The starting design was a 74-residue helical minibinder with no dependable placement on its target, an anti-sigma factor antagonist. All structures and binding changes described here were computed from predicted interfaces, and none was measured.

Target sequence: MSTTFTARDDGDALIIHFDSPAGLNDFRNSSLRDSLYAAVQERETPQVALDLEQIDYLSSSGVAILVGLKRRIDTRNGKLVLFRVQPVVSDLLKVMKLDRYFPITADEPSALAALRPVPTN

Starting binder sequence: MLSEEEKEEIYDVAEEFFIESDKKGRLIPTIEELFAFLRKNGISEEVIEALAKKMKEKGITDESDLAQIFVDFN

Modelled complex:
Amino acid sequence: MSTTFTARDDGDALIIHFDSPAGLNDFRNSSLRDSLYAAVQERETPQVALDLEQIDYLSSSGVAILVGLKRRIDTRNGKLVLFRVQPVVSDLLKVMKLDRYFPITADEPSALAALRPVPTN
Amino acid sequence: MLSEEEKEEIYDVAEEFFIESDKKGRLIPTIEELFAFLRKNGISEEVIEALAKKMKEKGITDESDLAQIFVDFN
Repeated sequence: MSTTFTARDDGDALIIHFDSPAGLNDFRNSSLRDSLYAAVQERETPQVALDLEQIDYLSSSGVAILVGLKRRIDTRNGKLVLFRVQPVVSDLLKVMKLDRYFPITADEPSALAALRPVPTN
Repeated sequence: MLSEEEKEEIYDVAEEFFIESDKKGRLIPTIEELFAFLRKNGISEEVIEALAKKMKEKGITDESDLAQIFVDFN
């Protein structure tokens, strides 16, 4: 499999971990982008948690991939949550006014909790 | 006004634009560069004008805000 991200299931959730900043920001690796998109599009209703611990910067390619991933998840009525987001990255998302578009939690347990259906009254 | 098909085409072309900009070492591409890329990829002037109007309505005037074209046009 790709050396730039790993994916595992935890119940209904798909947890994706980037092995290095290049996994999100490497414009030269279009097969990575395609593989990442395919992983979420295989699922009927993707519930995805992205672990961004290794991501210490965000390029224009990185932004495009995050938004493209979110868009592909949303069209299937899924959810995307980011966790272990470094301050530089979260600040950049805020400057670009994408902070409300990408829910952020501190850790994996919080991300999994955020993916769970919200109780209805 | 932009149709859902026109929005999806814009999203796909803009995604490639950001990636191509990164390949060329442009960390903050300009709005003019985006529109030129859209034209090159077959987006009509009518659609580009509608996009530009929507961007102005949403306050997308700074290149750091440009990624918002993916978010606020739903």

Each mutant was built on the working design, the best binder up to that point, and compared with it.

## Mutant 1

Together, p.Ile19Glu, p.Lys23Glu and p.Val71Ile likely disfavored complex formation, according to the model. They added negative charge to binder helix 1 and enlarged a side chain in helix 4. Neither design could be placed reliably, so contacts offered no explanation. The starting design was kept.

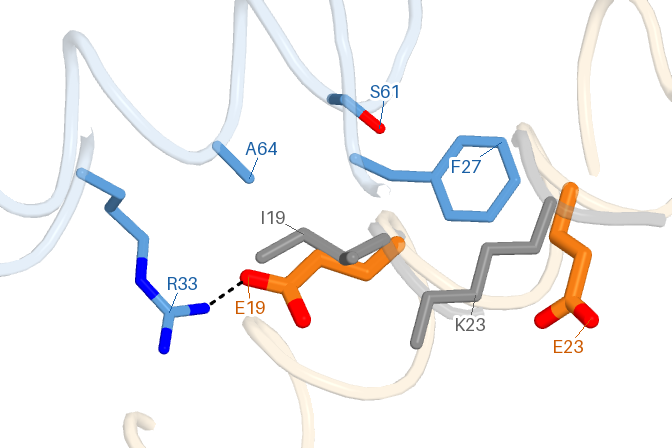
Binder p.Ile19Glu and p.Lys23Glu with target Phe27, Arg33, Ser61 and Ala64, showing old side chains in gray, new ones in orange and target residues in blue. Dashes in these pictures mark polar contacts in a single prediction; a bond that most other predictions lack is treated as absent in the text.

## Mutant 2

With p.Tyr11Leu present, the binder's hold on the target was predicted to tighten. A defined arrangement emerged, in which Leu11 of binder helix 1 rested against target Arg71. Leucine may have fitted the hydrocarbon stem of that arginine better than the bulkier tyrosine ring. This became the working design.

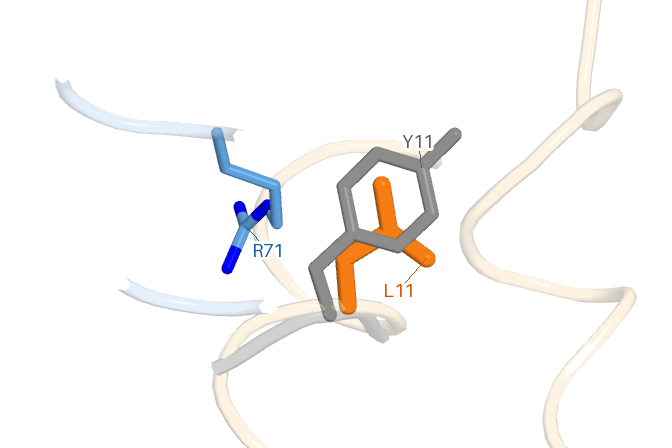
Binder p.Tyr11Leu beside target Arg71.

## Mutant 3

Carrying p.Asp65Pro and p.Asp72Phe, the binder was expected to bind more readily. In a binder loop, Asp65 had formed a salt bridge with target Lys97; proline gave that up but lay against both Met96 and Lys97. Binder position 72 made no lasting contact either way.

Elsewhere, binder Glu8 gained a backbone hydrogen bond to target Arg71, binder Glu15 stopped leaning on that arginine, and binder Gln68 lost its hydrogen bonds to the target backbone. Proline may have stiffened the loop and added nonpolar contact, though its effect was not isolated. Both substitutions were kept.

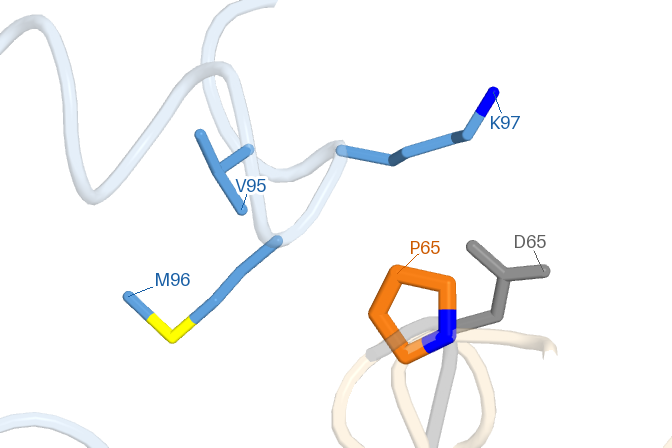
Binder p.Asp65Pro with target Val95, Met96 and Lys97.

## Mutant 4

Predicted binding with p.Pro65Ile and p.Phe70Val worsened sharply. Binder Pro65 had touched target Met96 and Lys97, and Phe70 in binder helix 4 had met target Val67, but the mutant had no reliable placement. A looser loop or the missing aromatic ring could have been responsible. The pair was dropped.

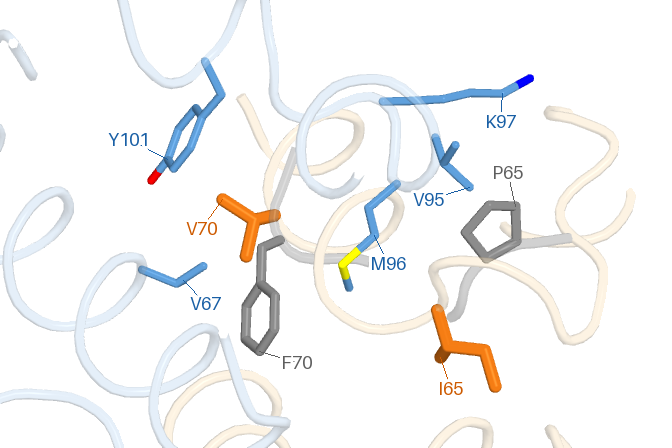
Binder p.Phe70Val and p.Pro65Ile with target Val67, Met96, Lys97 and Tyr101.

## Mutant 5

In the model, p.Leu11Ser, p.Phe18Leu and p.Ala67Leu strongly disfavored complex formation. Previously, binder Leu11 had met target Arg71, binder Phe18 had covered target Ser60 and Val63, and binder Ala67 had sat against target Met96 and Leu98. No trustworthy arrangement remained. The first two substitutions removed nonpolar surface, while the third may have crowded a tight spot. None was retained.

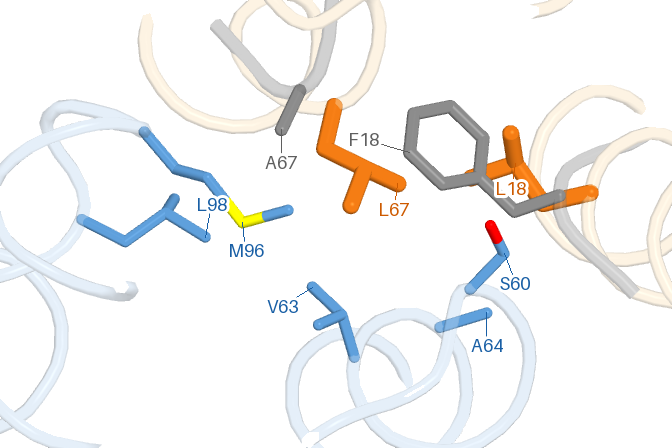
Binder p.Ala67Leu and p.Phe18Leu with target Ser60, Val63, Met96 and Leu98.

## Mutant 6

Given p.Phe18Tyr and p.Ser64Glu, the binder's computed hold tightened. Binder Tyr18 kept the ring's contacts with target Ser60 and Val63 and also reached Ala64. Binder Glu64 formed a salt bridge with target Lys97, where serine had made no consistent contact.

Binder Glu15 returned to target Arg71, binder Arg26 gained a backbone hydrogen bond to target Ser60, and binder Leu27 met target Ser59. Binder Glu8 lost its hydrogen bond, and binder Glu16 and Ile19 let go of target Arg33. Wider ring contact and charge pairing could each have helped. Both substitutions entered the working design.

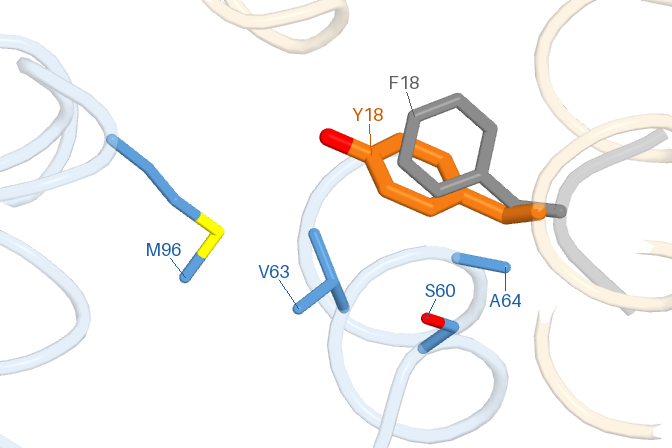
Binder p.Phe18Tyr with target Ser60, Val63, Ala64 and Met96.

## Mutant 7

With p.Leu11Glu, p.Val71Glu and p.Asn74Ile, the binder was predicted to bind far less readily. Binder Leu11 had lain along target Arg71, and binder Val71 and Asn74 against target Tyr101; afterward, the binder's position was uncertain. Charges at formerly nonpolar contacts may have been costly, even beside an arginine. The set was discarded.

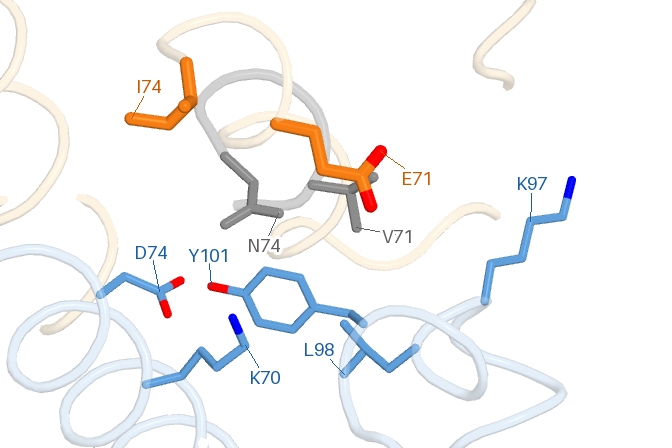
Binder p.Val71Glu and p.Asn74Ile, overlaid on the earlier design's pose, with target Lys70, Asp74, Lys97, Leu98 and Tyr101.

## Mutant 8

Modelled binding with p.Tyr18Phe, p.Pro65Leu and p.Gln68Phe worsened greatly. In the working design, binder Gln68 hydrogen-bonded to the backbone of target Met96 and Lys97, binder Pro65 touched target Met96, and binder Tyr18 covered target Ser60, Val63 and Ala64. The mutant could not be positioned with confidence. Phenylalanine lacks glutamine's hydrogen-bonding amide, one possible cause among several. The working design stood.

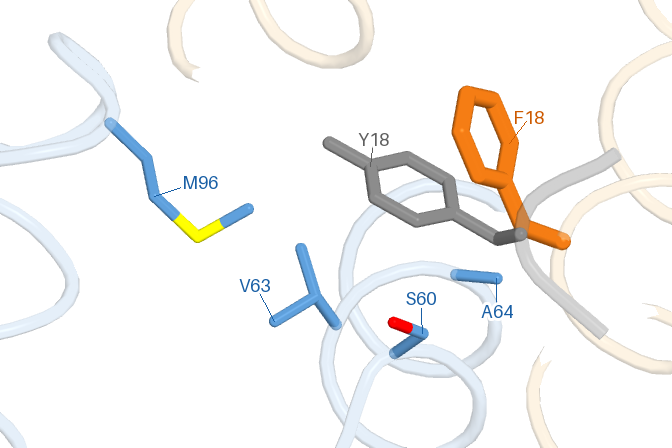
Binder p.Tyr18Phe with target Ser60, Val63, Ala64 and Met96.

## Mutant 9

The pair p.Gln68Ala and p.Phe73Leu was computed to disfavor complex formation heavily. Alanine removed the binder side chain that had bonded to the backbone of target Met96 and Lys97, and no clear placement survived. Binder Phe73 had no regular target contact but might have supported the fold, so the cause stayed unresolved. Neither was kept.

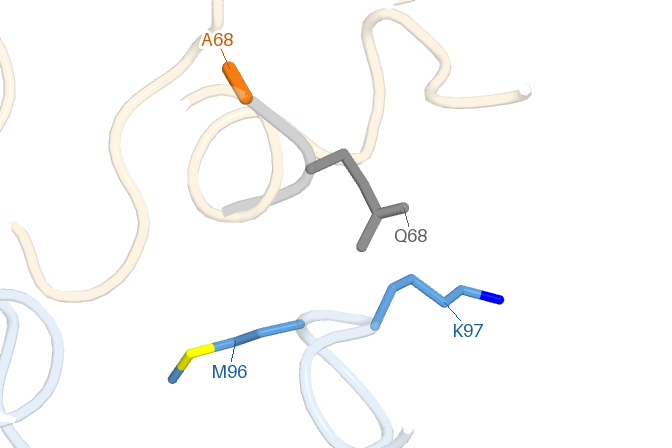
Binder p.Gln68Ala beside target Met96 and Lys97.

## Mutant 10

Once p.Glu64Ser and p.Phe70Arg were present, the predicted hold loosened markedly. Binder Glu64 had paired with target Lys97, and binder Phe70 had nestled against target Val67, Arg71 and Tyr101. The mutant's placement was unreliable. Arginine plausibly suited this partly nonpolar, already positive patch poorly, although the lost salt bridge may also have mattered. Both were set aside.

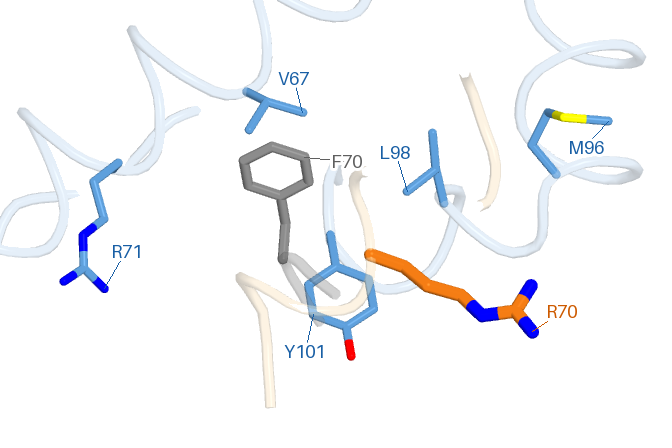
Binder p.Phe70Arg with target Val67, Arg71, Met96, Leu98 and Tyr101.

## Mutant 11

Bearing p.Leu11Phe alone, the binder was expected to bind much less readily. Its leucine had rested on target Arg71, whereas phenylalanine left no well-defined complex. As with the original tyrosine, this suggested that an aromatic ring was too bulky or rigid here. Leucine stayed.

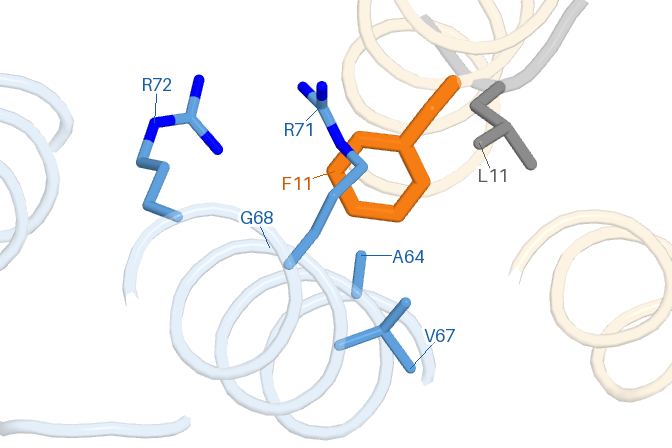
Binder p.Leu11Phe with target Ala64, Val67, Gly68, Arg71 and Arg72.

## Mutant 12

Computed binding with p.Ile19Val, p.Phe35Tyr and p.Ala67Gly improved. Binder Ile19 had pressed on target Phe27, while valine only grazed Phe27, Ser61 and Ala64. Binder Ala67 had met target Leu98, while glycine merely brushed Met96, Lys97 and Leu98. Position 35 in binder helix 2 had no stable target contact before or after.

Binder Glu8 regained its backbone hydrogen bond to target Arg71, and binder Pro65 reached target Lys97, but the binder's Glu64 salt bridge and Gln68 hydrogen bonds disappeared. The contacts did not readily explain the gain. All three substitutions were carried forward.

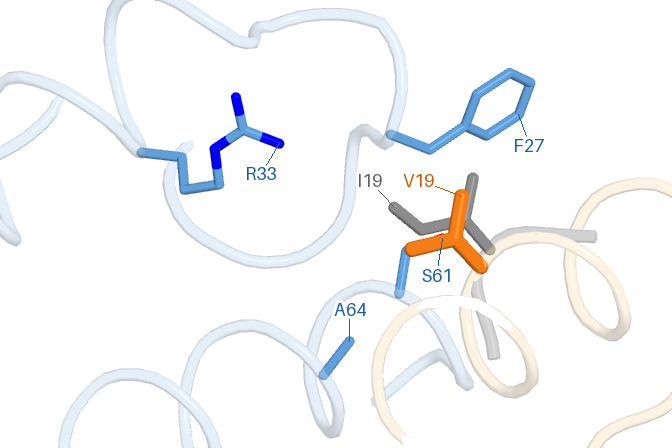
Binder p.Ile19Val with target Phe27, Arg33, Ser61 and Ala64.

## Mutant 13

By prediction, p.Val19Ser likely disfavored complex formation. Serine still skimmed target Ser61 and Ala64 but lost valine's light touch on Phe27. Target Arg71 also lost its backbone hydrogen bond with binder Glu8 and its packing with binder Glu15. A small nonpolar side chain may have helped seat binder helix 1, and valine was retained.

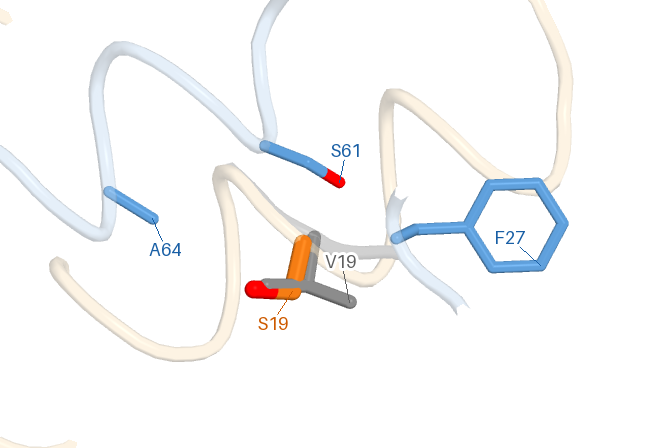
Binder p.Val19Ser with target Phe27, Ser61 and Ala64.

## Mutant 14

With p.Leu27Gln and p.Pro65Gln in place, the modelled hold loosened severely. Binder Leu27 had contacted target Ser59 and Leu92 and made a backbone hydrogen bond to Ser60; binder Pro65 had lain against target Met96 and Lys97. No dependable arrangement remained, perhaps because polar amides replaced nonpolar surfaces in both loops. The working design was unchanged.

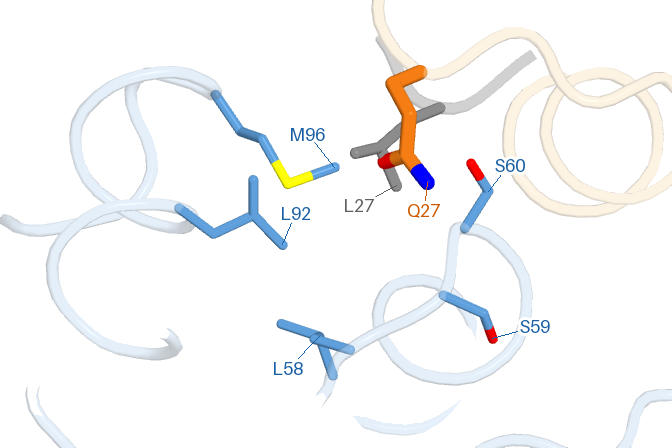
Binder p.Leu27Gln, overlaid on the earlier design's pose, with target Leu58, Ser59, Ser60, Leu92 and Met96.

## Mutant 15

After p.Tyr18Phe and p.Ile43Val, the binder was predicted to bind less readily. Binder Phe18 covered target Ser60, Val63 and Ala64 as tyrosine had, and binder loop position 43 still made no persistent contact. Binder Asp22 even gained a hydrogen bond to target Ser59. The contacts left the decline unexplained, and neither substitution was adopted.

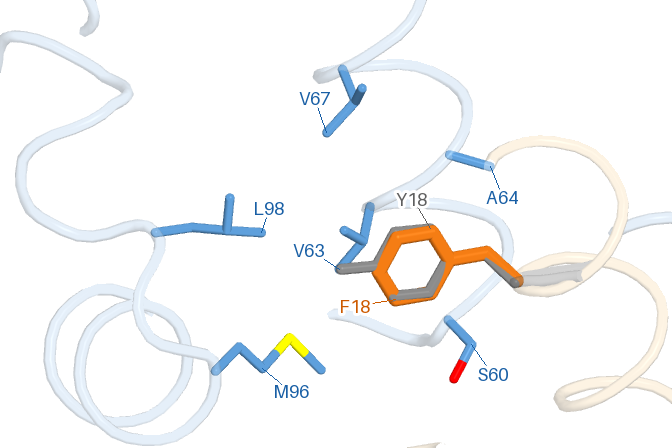
Binder p.Tyr18Phe with target Ser60, Val63, Ala64 and Val67.

## Mutant 16

Expected binding with p.Leu11Tyr, p.Tyr18Phe and p.Pro65Ser worsened steeply. These binder positions had engaged target Arg71, the helix around Val63 and the Met96–Lys97 segment, respectively, but the mutant had no credible placement. The ring at binder position 11 was a plausible cause, given mutants 2 and 11, though it was not isolated here. The set was rejected.

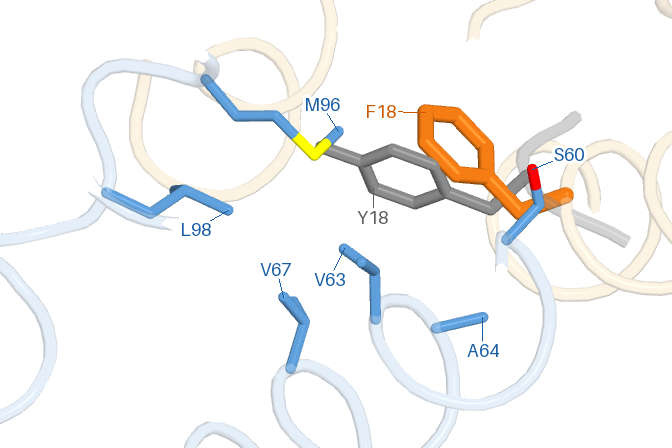
Binder p.Tyr18Phe among target Ser60, Val63, Ala64, Val67, Met96 and Leu98.

## The final design

Mutant 12 was the best overall, with a confidently modelled interface and far better predicted binding than the start. It carried p.Tyr11Leu, p.Phe18Tyr, p.Ile19Val, p.Phe35Tyr, p.Ser64Glu, p.Asp65Pro, p.Ala67Gly and p.Asp72Phe.

Final binder sequence: MLSEEEKEEILDVAEEFYVESDKKGRLIPTIEELYAFLRKNGISEEVIEALAKKMKEKGITDEEPLGQIFVFFN

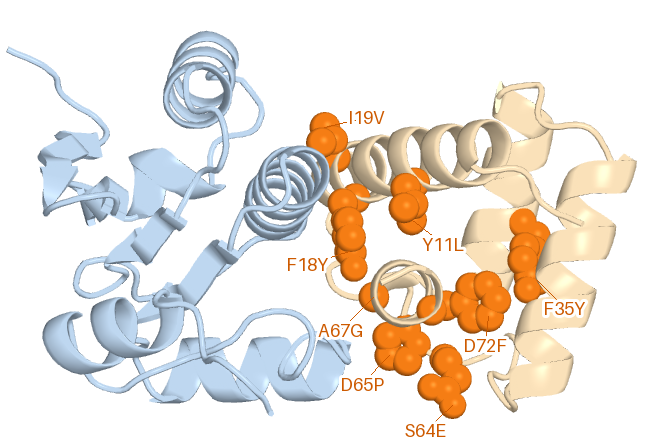
The final complex, with the target pale blue, the binder pale orange and side chains that differ from the start as orange spheres.

## What the target wanted

The predictions favored surrounding target Arg71 with both acidic and nonpolar side chains. Binder Glu8, Asp12 and Glu15 formed salt bridges with it, while binder Leu11 and Phe70 lay against it. Single substitutions gave the clearest lessons: leucine over an aromatic ring at binder position 11, and valine over serine at 19.

Further along helix 1, binder Tyr18 covered target Ser60, Val63 and Ala64, binder Asp22 hydrogen-bonded to target Ser61, and binder Lys23 met target Phe27. Binder Arg26 and Leu27 made backbone hydrogen bonds to target Ser60. The binder's nonpolar Leu27, Ile28 and Pro65 covered the patch formed by target Leu92, Val95 and Met96. Binder Gln68 leaned on target Lys97, and binder Phe70 and Asn74 on target Tyr101.

On the weaker evidence of combined substitutions, the predictions favored a binder with tyrosine at 18, leucine at 27, proline at 65, a very small residue at 67, glutamine at 68 and phenylalanine at 70. They disfavored adding bulk at 67, shrinking the side chain at 70, and putting polar or charged groups in place of the nonpolar contacts at 11, 27, 65 and 70.